Interviewer: What surface does this minibinder cover on its target, a Staphylococcus tail assembly chaperone?

The target sequence: MEIKFNGKEYELSFGFKFMNDIDKKLGMEMNQLTMGQGISMLVPNLQEANPVAIGHTILAATSHHKKAPKTDEEISEVLDQVAEEQGYESFAEDVLKELGKRSMTQSLVPKEYRQAKKAAEKK

The starting binder: GLERVLRELRALLAASPGMSAEEIEREAAEIFRRSGDPQLLEYYERESALARKVEPDEEARARRGLRSFVRGFEALAERRRARRRAQ

The predicted pose of the binder on its target:
Amino acid sequence: MEIKFNGKEYELSFGFKFMNDIDKKLGMEMNQLTMGQGISMLVPNLQEANPVAIGHTILAATSHHKKAPKTDEEISEVLDQVAEEQGYESFAEDVLKELGKRSMTQSLVPKEYRQAKKAAEKK
Amino acid sequence: GLERVLRELRALLAASPGMSAEEIEREAAEIFRRSGDPQLLEYYERESALARKVEPDEEARARRGLRSFVRGFEALAERRRARRRAQ
């Protein structure tokens, strides 16, 4: 998944940095963040395609890039482009599916977004 | 703390169909201010600032914002309860 900003494409990362950034912003635990609390707050709002939740996702998922969008105005510009090119509902569903592919976050999304279990081997 | 703020936000959401956008936003702000928790108030102010940039329609912003607070805090409260039961 990627977004466009200032004529460049930035691939979204849903690794440890993304999770830590979301948990610090949204989790509201002092001194000892429990992994997944911020993501737990984010998920239901992504399911409703809330633009603020999508904005937080983009900010955290591109935060490893020095020139990525950082300000509210910059995020607003990216969101306008996401809405026009893909739509908020489709973009948010792709985010939820990415979270469902990762062992660290798959328990935090509904089962419909998780990677399907492979069929049992006959052999 | 969190459960009291959540309870007040849910009550506001239930009352919100008959309220104007201005009334909803004013009442939501008061809930966070009245909590006495600077982290909650800072969270509210940060969310509201971003919402004003990304959702200029006042009606949609007020109603979606309130619902967003409720949905997010419900999920956080449930996760905290599940963690306590597992310990």

Designer: Its third and fourth helices cover a mostly helical face. The target offers nonpolar patches around Met28 and Met41 and around Pro51 and Val52, alongside acidic Glu48, Asp72 and Glu73. All structures and binding effects here are model predictions, not experimental findings.

Interviewer: What happens with V54A and G72N?

Designer: A large predicted loss, with no reliable binding arrangement. Val54, in helix 3, sits against the target's Pro51, Val52, Ser76 and Leu79, while Gly72, in helix 4, grazes its Met41 and Asn45. Shrinking one may leave a gap, and enlarging the other may cause crowding.

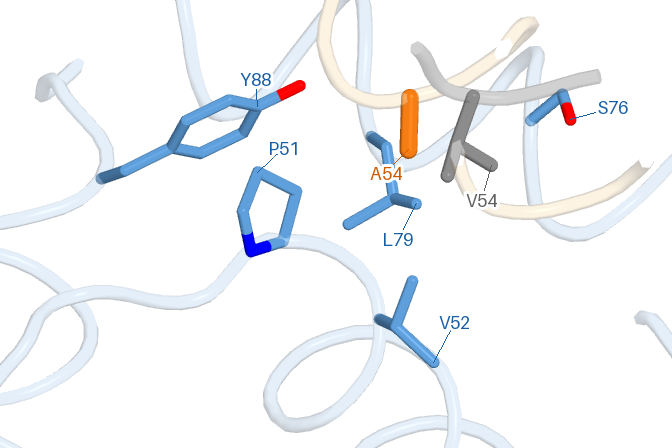
V54A near the target's Pro51, Val52, Ser76 and Leu79, with the old side chain gray, the new orange and target residues blue. In every panel, a dashed line is a polar contact in that particular model; a bond that most other predictions lack is treated as absent in the text.

Interviewer: And S68G, in helix 4?

Designer: This mutant is more likely to bind, by the model, and becomes the parent. Serine's side-chain hydrogen bond to the target's Asn45 goes, but the backbone bond stays. Perhaps the smaller residue lets the helix settle more comfortably.

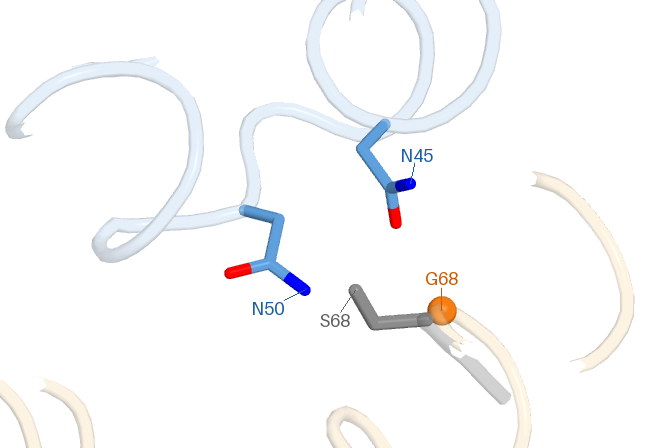
S68G beside the target's Asn45 and Asn50.

Interviewer: What about K53R with R80L?

Designer: Predicted affinity holds steady, so the parent stays. In helix 3, Arg53 keeps lysine's salt bridge to the target's Glu73 and backbone bond to Ser76. In helix 4, Arg80 has no stable contact in this parent, and leucine only brushes the target's Gln37.

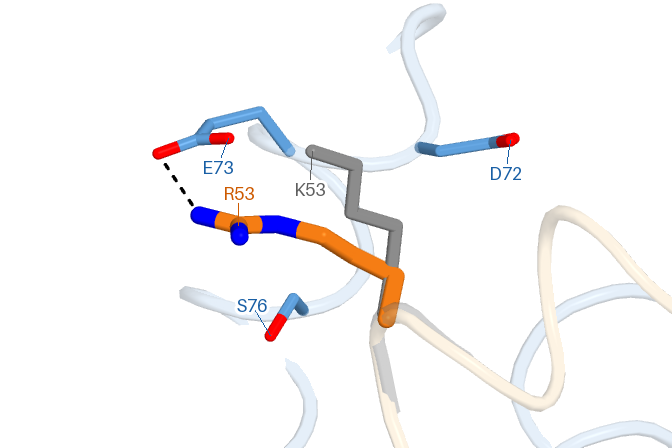
K53R with the target's Asp72, Glu73 and Ser76.

Interviewer: How do E47L, E55Y and R80Q fare?

Designer: They are expected to hurt badly. In helix 3, Leu47 trades a hydrogen bond to the target's His56 for packing against Val52 and His56. Tyr55, in a loop, still meets the target's Pro51, and Gln80 skims Gln37. Neighbouring contacts with the target's Lys25 and Met28 disappear, and the binder's Arg46 lies near Lys25, a like charge. No single replacement can be blamed.

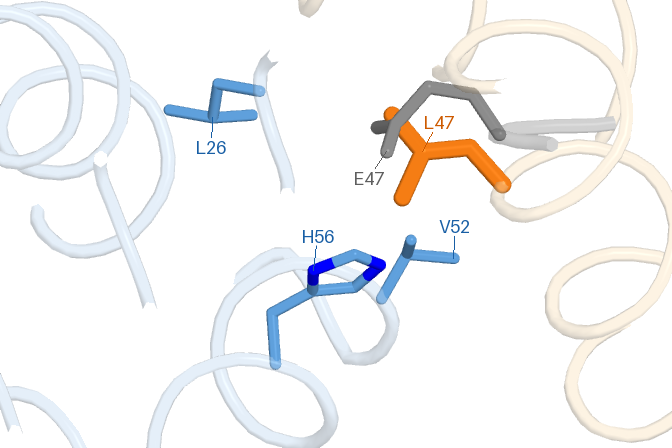
E47L among the target's Leu26, Val52 and His56.

Interviewer: What does Y43F do in helix 3?

Designer: It makes no real predicted difference. The ring loses touch with the target's Leu26 but still rests on Met28 and Met41, suggesting that the hydroxyl is dispensable.

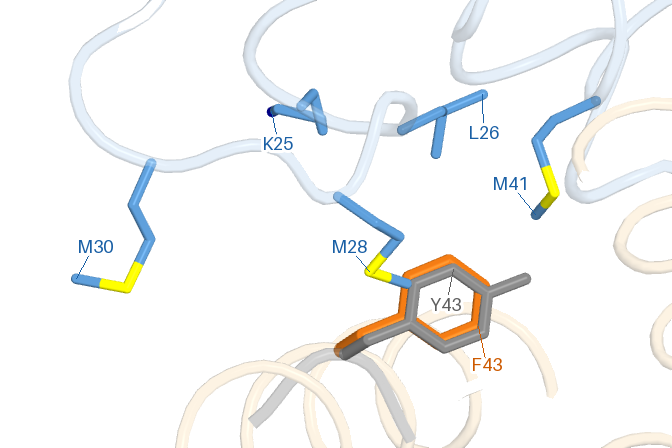
Y43F near the target's Leu26, Met28 and Met41.

Interviewer: And R79F with R83Q, late in helix 4?

Designer: A predicted gain, and both are carried forward. Arg79 only grazes the target's Gln37, Ser40 and Leu108, whereas phenylalanine packs against all three and Gly36. Gln83 bonds to the target's Leu33 backbone, where arginine had no lasting contact. The binder's Gln39 and Arg80 also gain hydrogen bonds. A flat ring plausibly suits this largely uncharged patch, though the replacements share the credit.

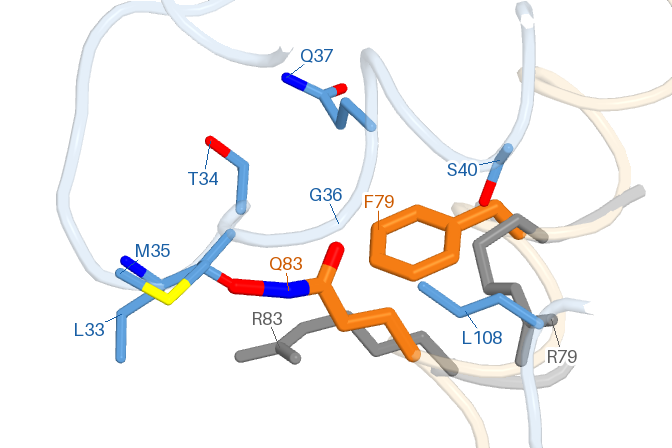
R79F and R83Q by the target's Leu33, Gly36, Gln37, Ser40 and Leu108.

Interviewer: What follows from K53A?

Designer: Predicted affinity barely moves, and the parent stays. Alanine loses the salt bridge to the target's Glu73 but retains the Asp72 contact and backbone bond to Ser76. The bridge seems to add little, perhaps because water competes for both charges.

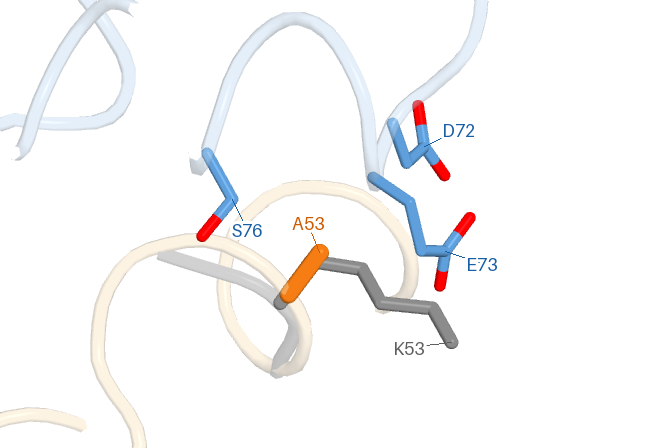
K53A facing the target's Asp72, Glu73 and Ser76.

Interviewer: How about E47Q, F73Q and Q83M?

Designer: This mutant is much less likely to bind, by the model. Gln47 still bonds to the target's His56 but no longer packs there. Met83 swaps the Leu33 bond for contact with Thr34. In helix 4, Gln73 hardly reaches the target's Met41, which phenylalanine covers. Losing that nonpolar ring may matter, but it isn't isolated.

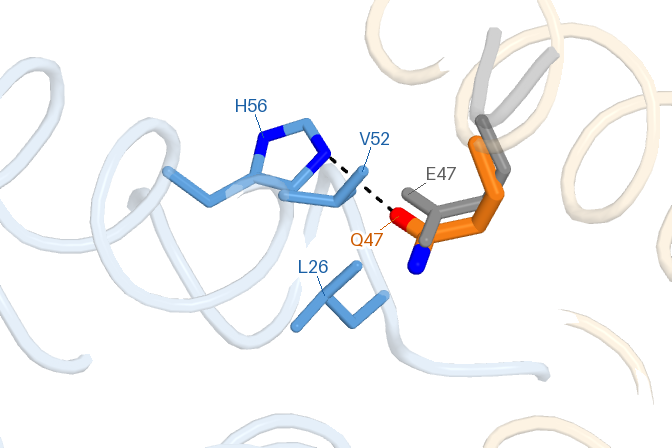
E47Q near the target's Leu26, Val52 and His56.

Interviewer: And E47I alone?

Designer: It is expected neither to help nor to hurt. Isoleucine gives up the target's His56 for Val52, and the binder's Leu50 picks up the target's Gly55 and Ile75. New packing may offset the lost hydrogen bond, so losing that bond hardly explains the E47L mutant by itself.

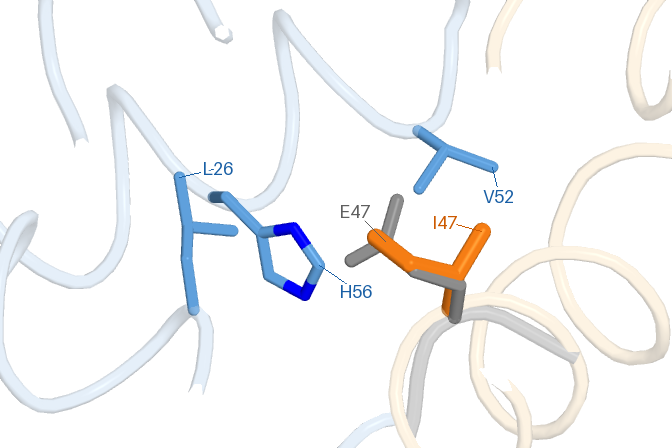
E47I beside the target's Val52 and His56.

Interviewer: What comes of R46K and V54L, both in helix 3?

Designer: No appreciable predicted change. Lys46 loses arginine's faint contact with the target's Lys25. Leu54 leaves the target's Pro51 and Val52 for Ile75, keeping Ser76 and Leu79, while the binder's Lys53 switches its salt bridge to Asp72. This patch apparently accommodates a larger nonpolar residue.

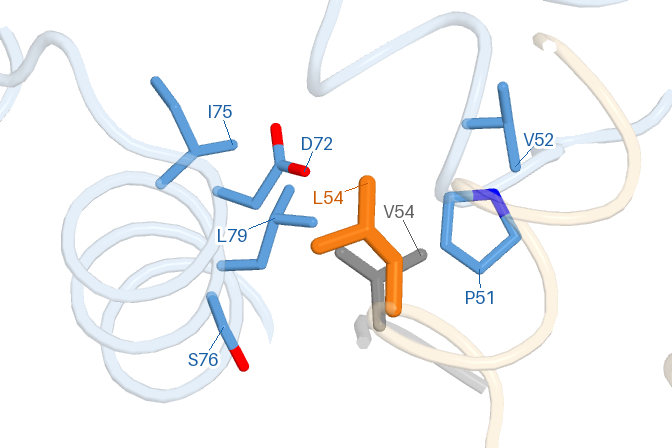
V54L among the target's Pro51, Val52, Ile75, Ser76 and Leu79.

Interviewer: And Q39L with Y43F?

Designer: The mutant is about as likely to bind as the parent, by the model. In helix 3, Leu39 loses glutamine's bond to the target's Met28 backbone and only skims Met28 and Met30. Phe43 preserves the packing against Met28 and Met41, which may be what counts.

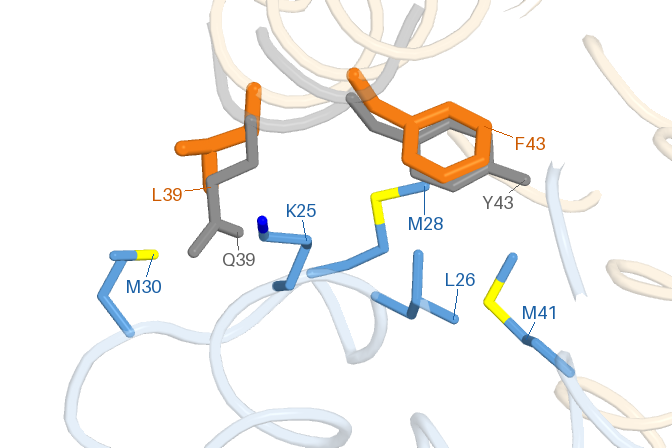
Y43F and Q39L near the target's Met28, Met30 and Met41.

Interviewer: What about Q39F, L50Y and F79S?

Designer: Predicted affinity decreases. Phe39 also loses the Met28 bond. In helix 3, Tyr50 keeps leucine's contacts with the target's Val52, His56 and Asp72 and adds Gly55. Ser79 only grazes the target's Gln37 and Ser40, so the missing ring is a plausible contributor.

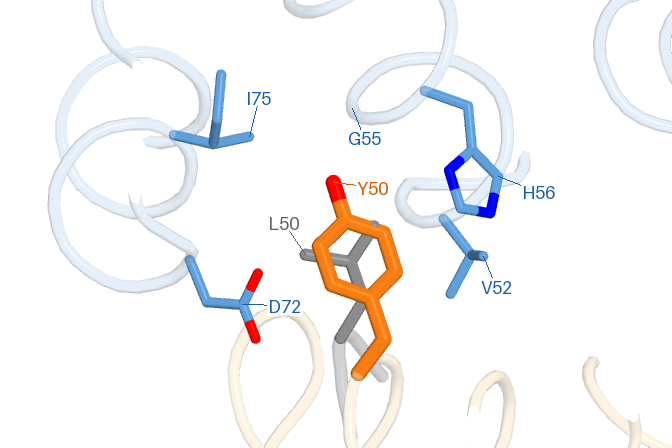
L50Y against the target's Val52, Gly55, His56 and Asp72.

Interviewer: How do R46Q, K53A and A75G turn out?

Designer: They are expected to help, giving a new parent. Gln46 packs against the target's Lys25 and bonds to its backbone, replacing a positive charge beside that lysine. Ala53 again sheds the Glu73 bridge, and Gly75, in helix 4, loosens alanine's contact with the target's Pro44. Since K53A alone is neutral, the benefit probably involves the others, with Gln46 offering the clearer explanation.

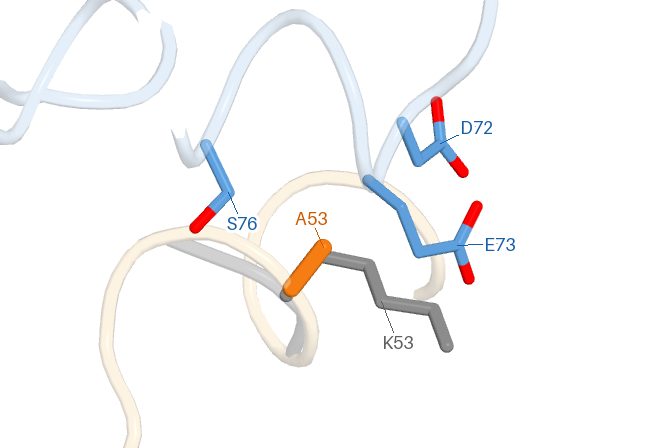
K53A alongside the target's Asp72, Glu73 and Ser76.

Interviewer: And G72L, F79R and Q83L?

Designer: Predicted affinity decreases sharply. Leu72 packs against the target's Met41, while the binder's Phe73 loses that contact and Gln46 leaves Lys25. Arg79 retains only Gln37 from the ring's broad footprint, and Leu83 loses a light touch on Thr34. Crowding at 72 would fit the G72N mutant too, but neither isolates it.

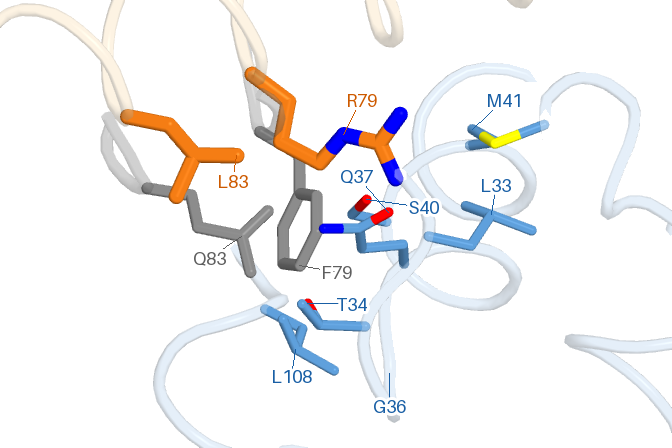
F79R and Q83L near the target's Thr34, Gln37, Ser40 and Leu108.

Interviewer: What do L40M and R80F do?

Designer: Predicted binding stays level. In helix 3, methionine rests on the target's Met28 just as leucine does. Phe80 exchanges a hydrogen bond to the target's Gln37 for packing against it, apparently an even trade.

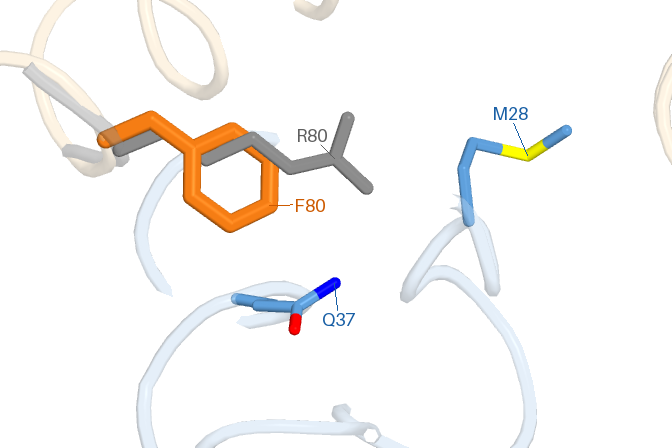
R80F by the target's Met28 and Gln37.

Interviewer: And G68N, L76T and F79S?

Designer: A heavy predicted loss. Asn68 keeps the backbone bond to the target's Asn45 and adds a bond to Asn50, while Ser79 bonds to Ser40. But the ring's packing is gone, and in helix 4, Thr76 gives up leucine's snug contact with the target's Met28, Gln37 and Met41. The new polar contacts seemingly cannot compensate.

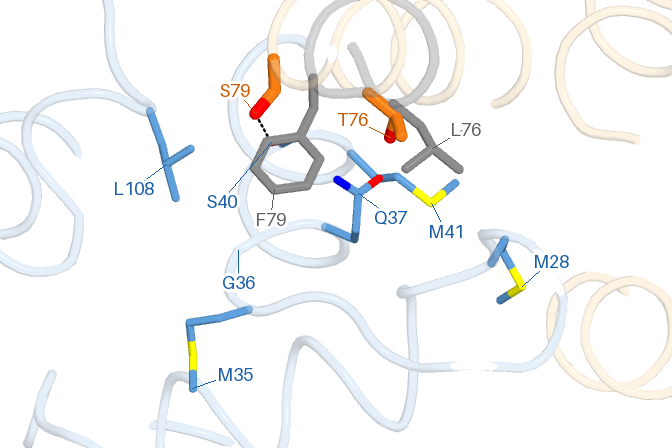
F79S and L76T near the target's Met28, Gln37, Ser40 and Met41.

Interviewer: Which design comes out best overall?

Designer: The parent carrying R46Q, K53A, S68G, A75G, R79F and R83Q. It has a confidently modelled interface and a large predicted gain over the start.

Its sequence: GLERVLRELRALLAASPGMSAEEIEREAAEIFRRSGDPQLLEYYEQESALARAVEPDEEARARRGLRGFVRGFEGLAEFRRAQRRAQ

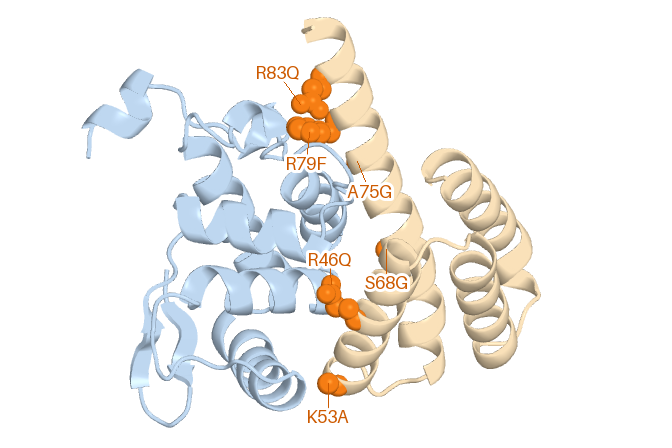
The final complex, with the target pale blue, the binder pale orange and side chains that differ from the start as orange spheres.

Interviewer: So what does this target want from a binder?

Designer: The predictions favor nonpolar coverage of its Met28 and Met41 by binder positions 40, 43, 73 and 76, with an aromatic ring at 43. They favor leucine at 50 by the target's Val52, valine or leucine at 54 by its Leu79, and phenylalanine at 79 over its Gln37, Ser40 and Leu108. Glycine suits 68, and neutral glutamine appears to suit 46. The binder's Arg67 and Arg71 pair with the target's Glu48, although neither is varied. Position 53 needs no charge, and 47 and 80 accept some nonpolar replacements.

The predictions argue against enlarging Gly72, shrinking Val54, or putting polar residues at 73, 76 or 79, though each of those warnings comes from mutants with several replacements.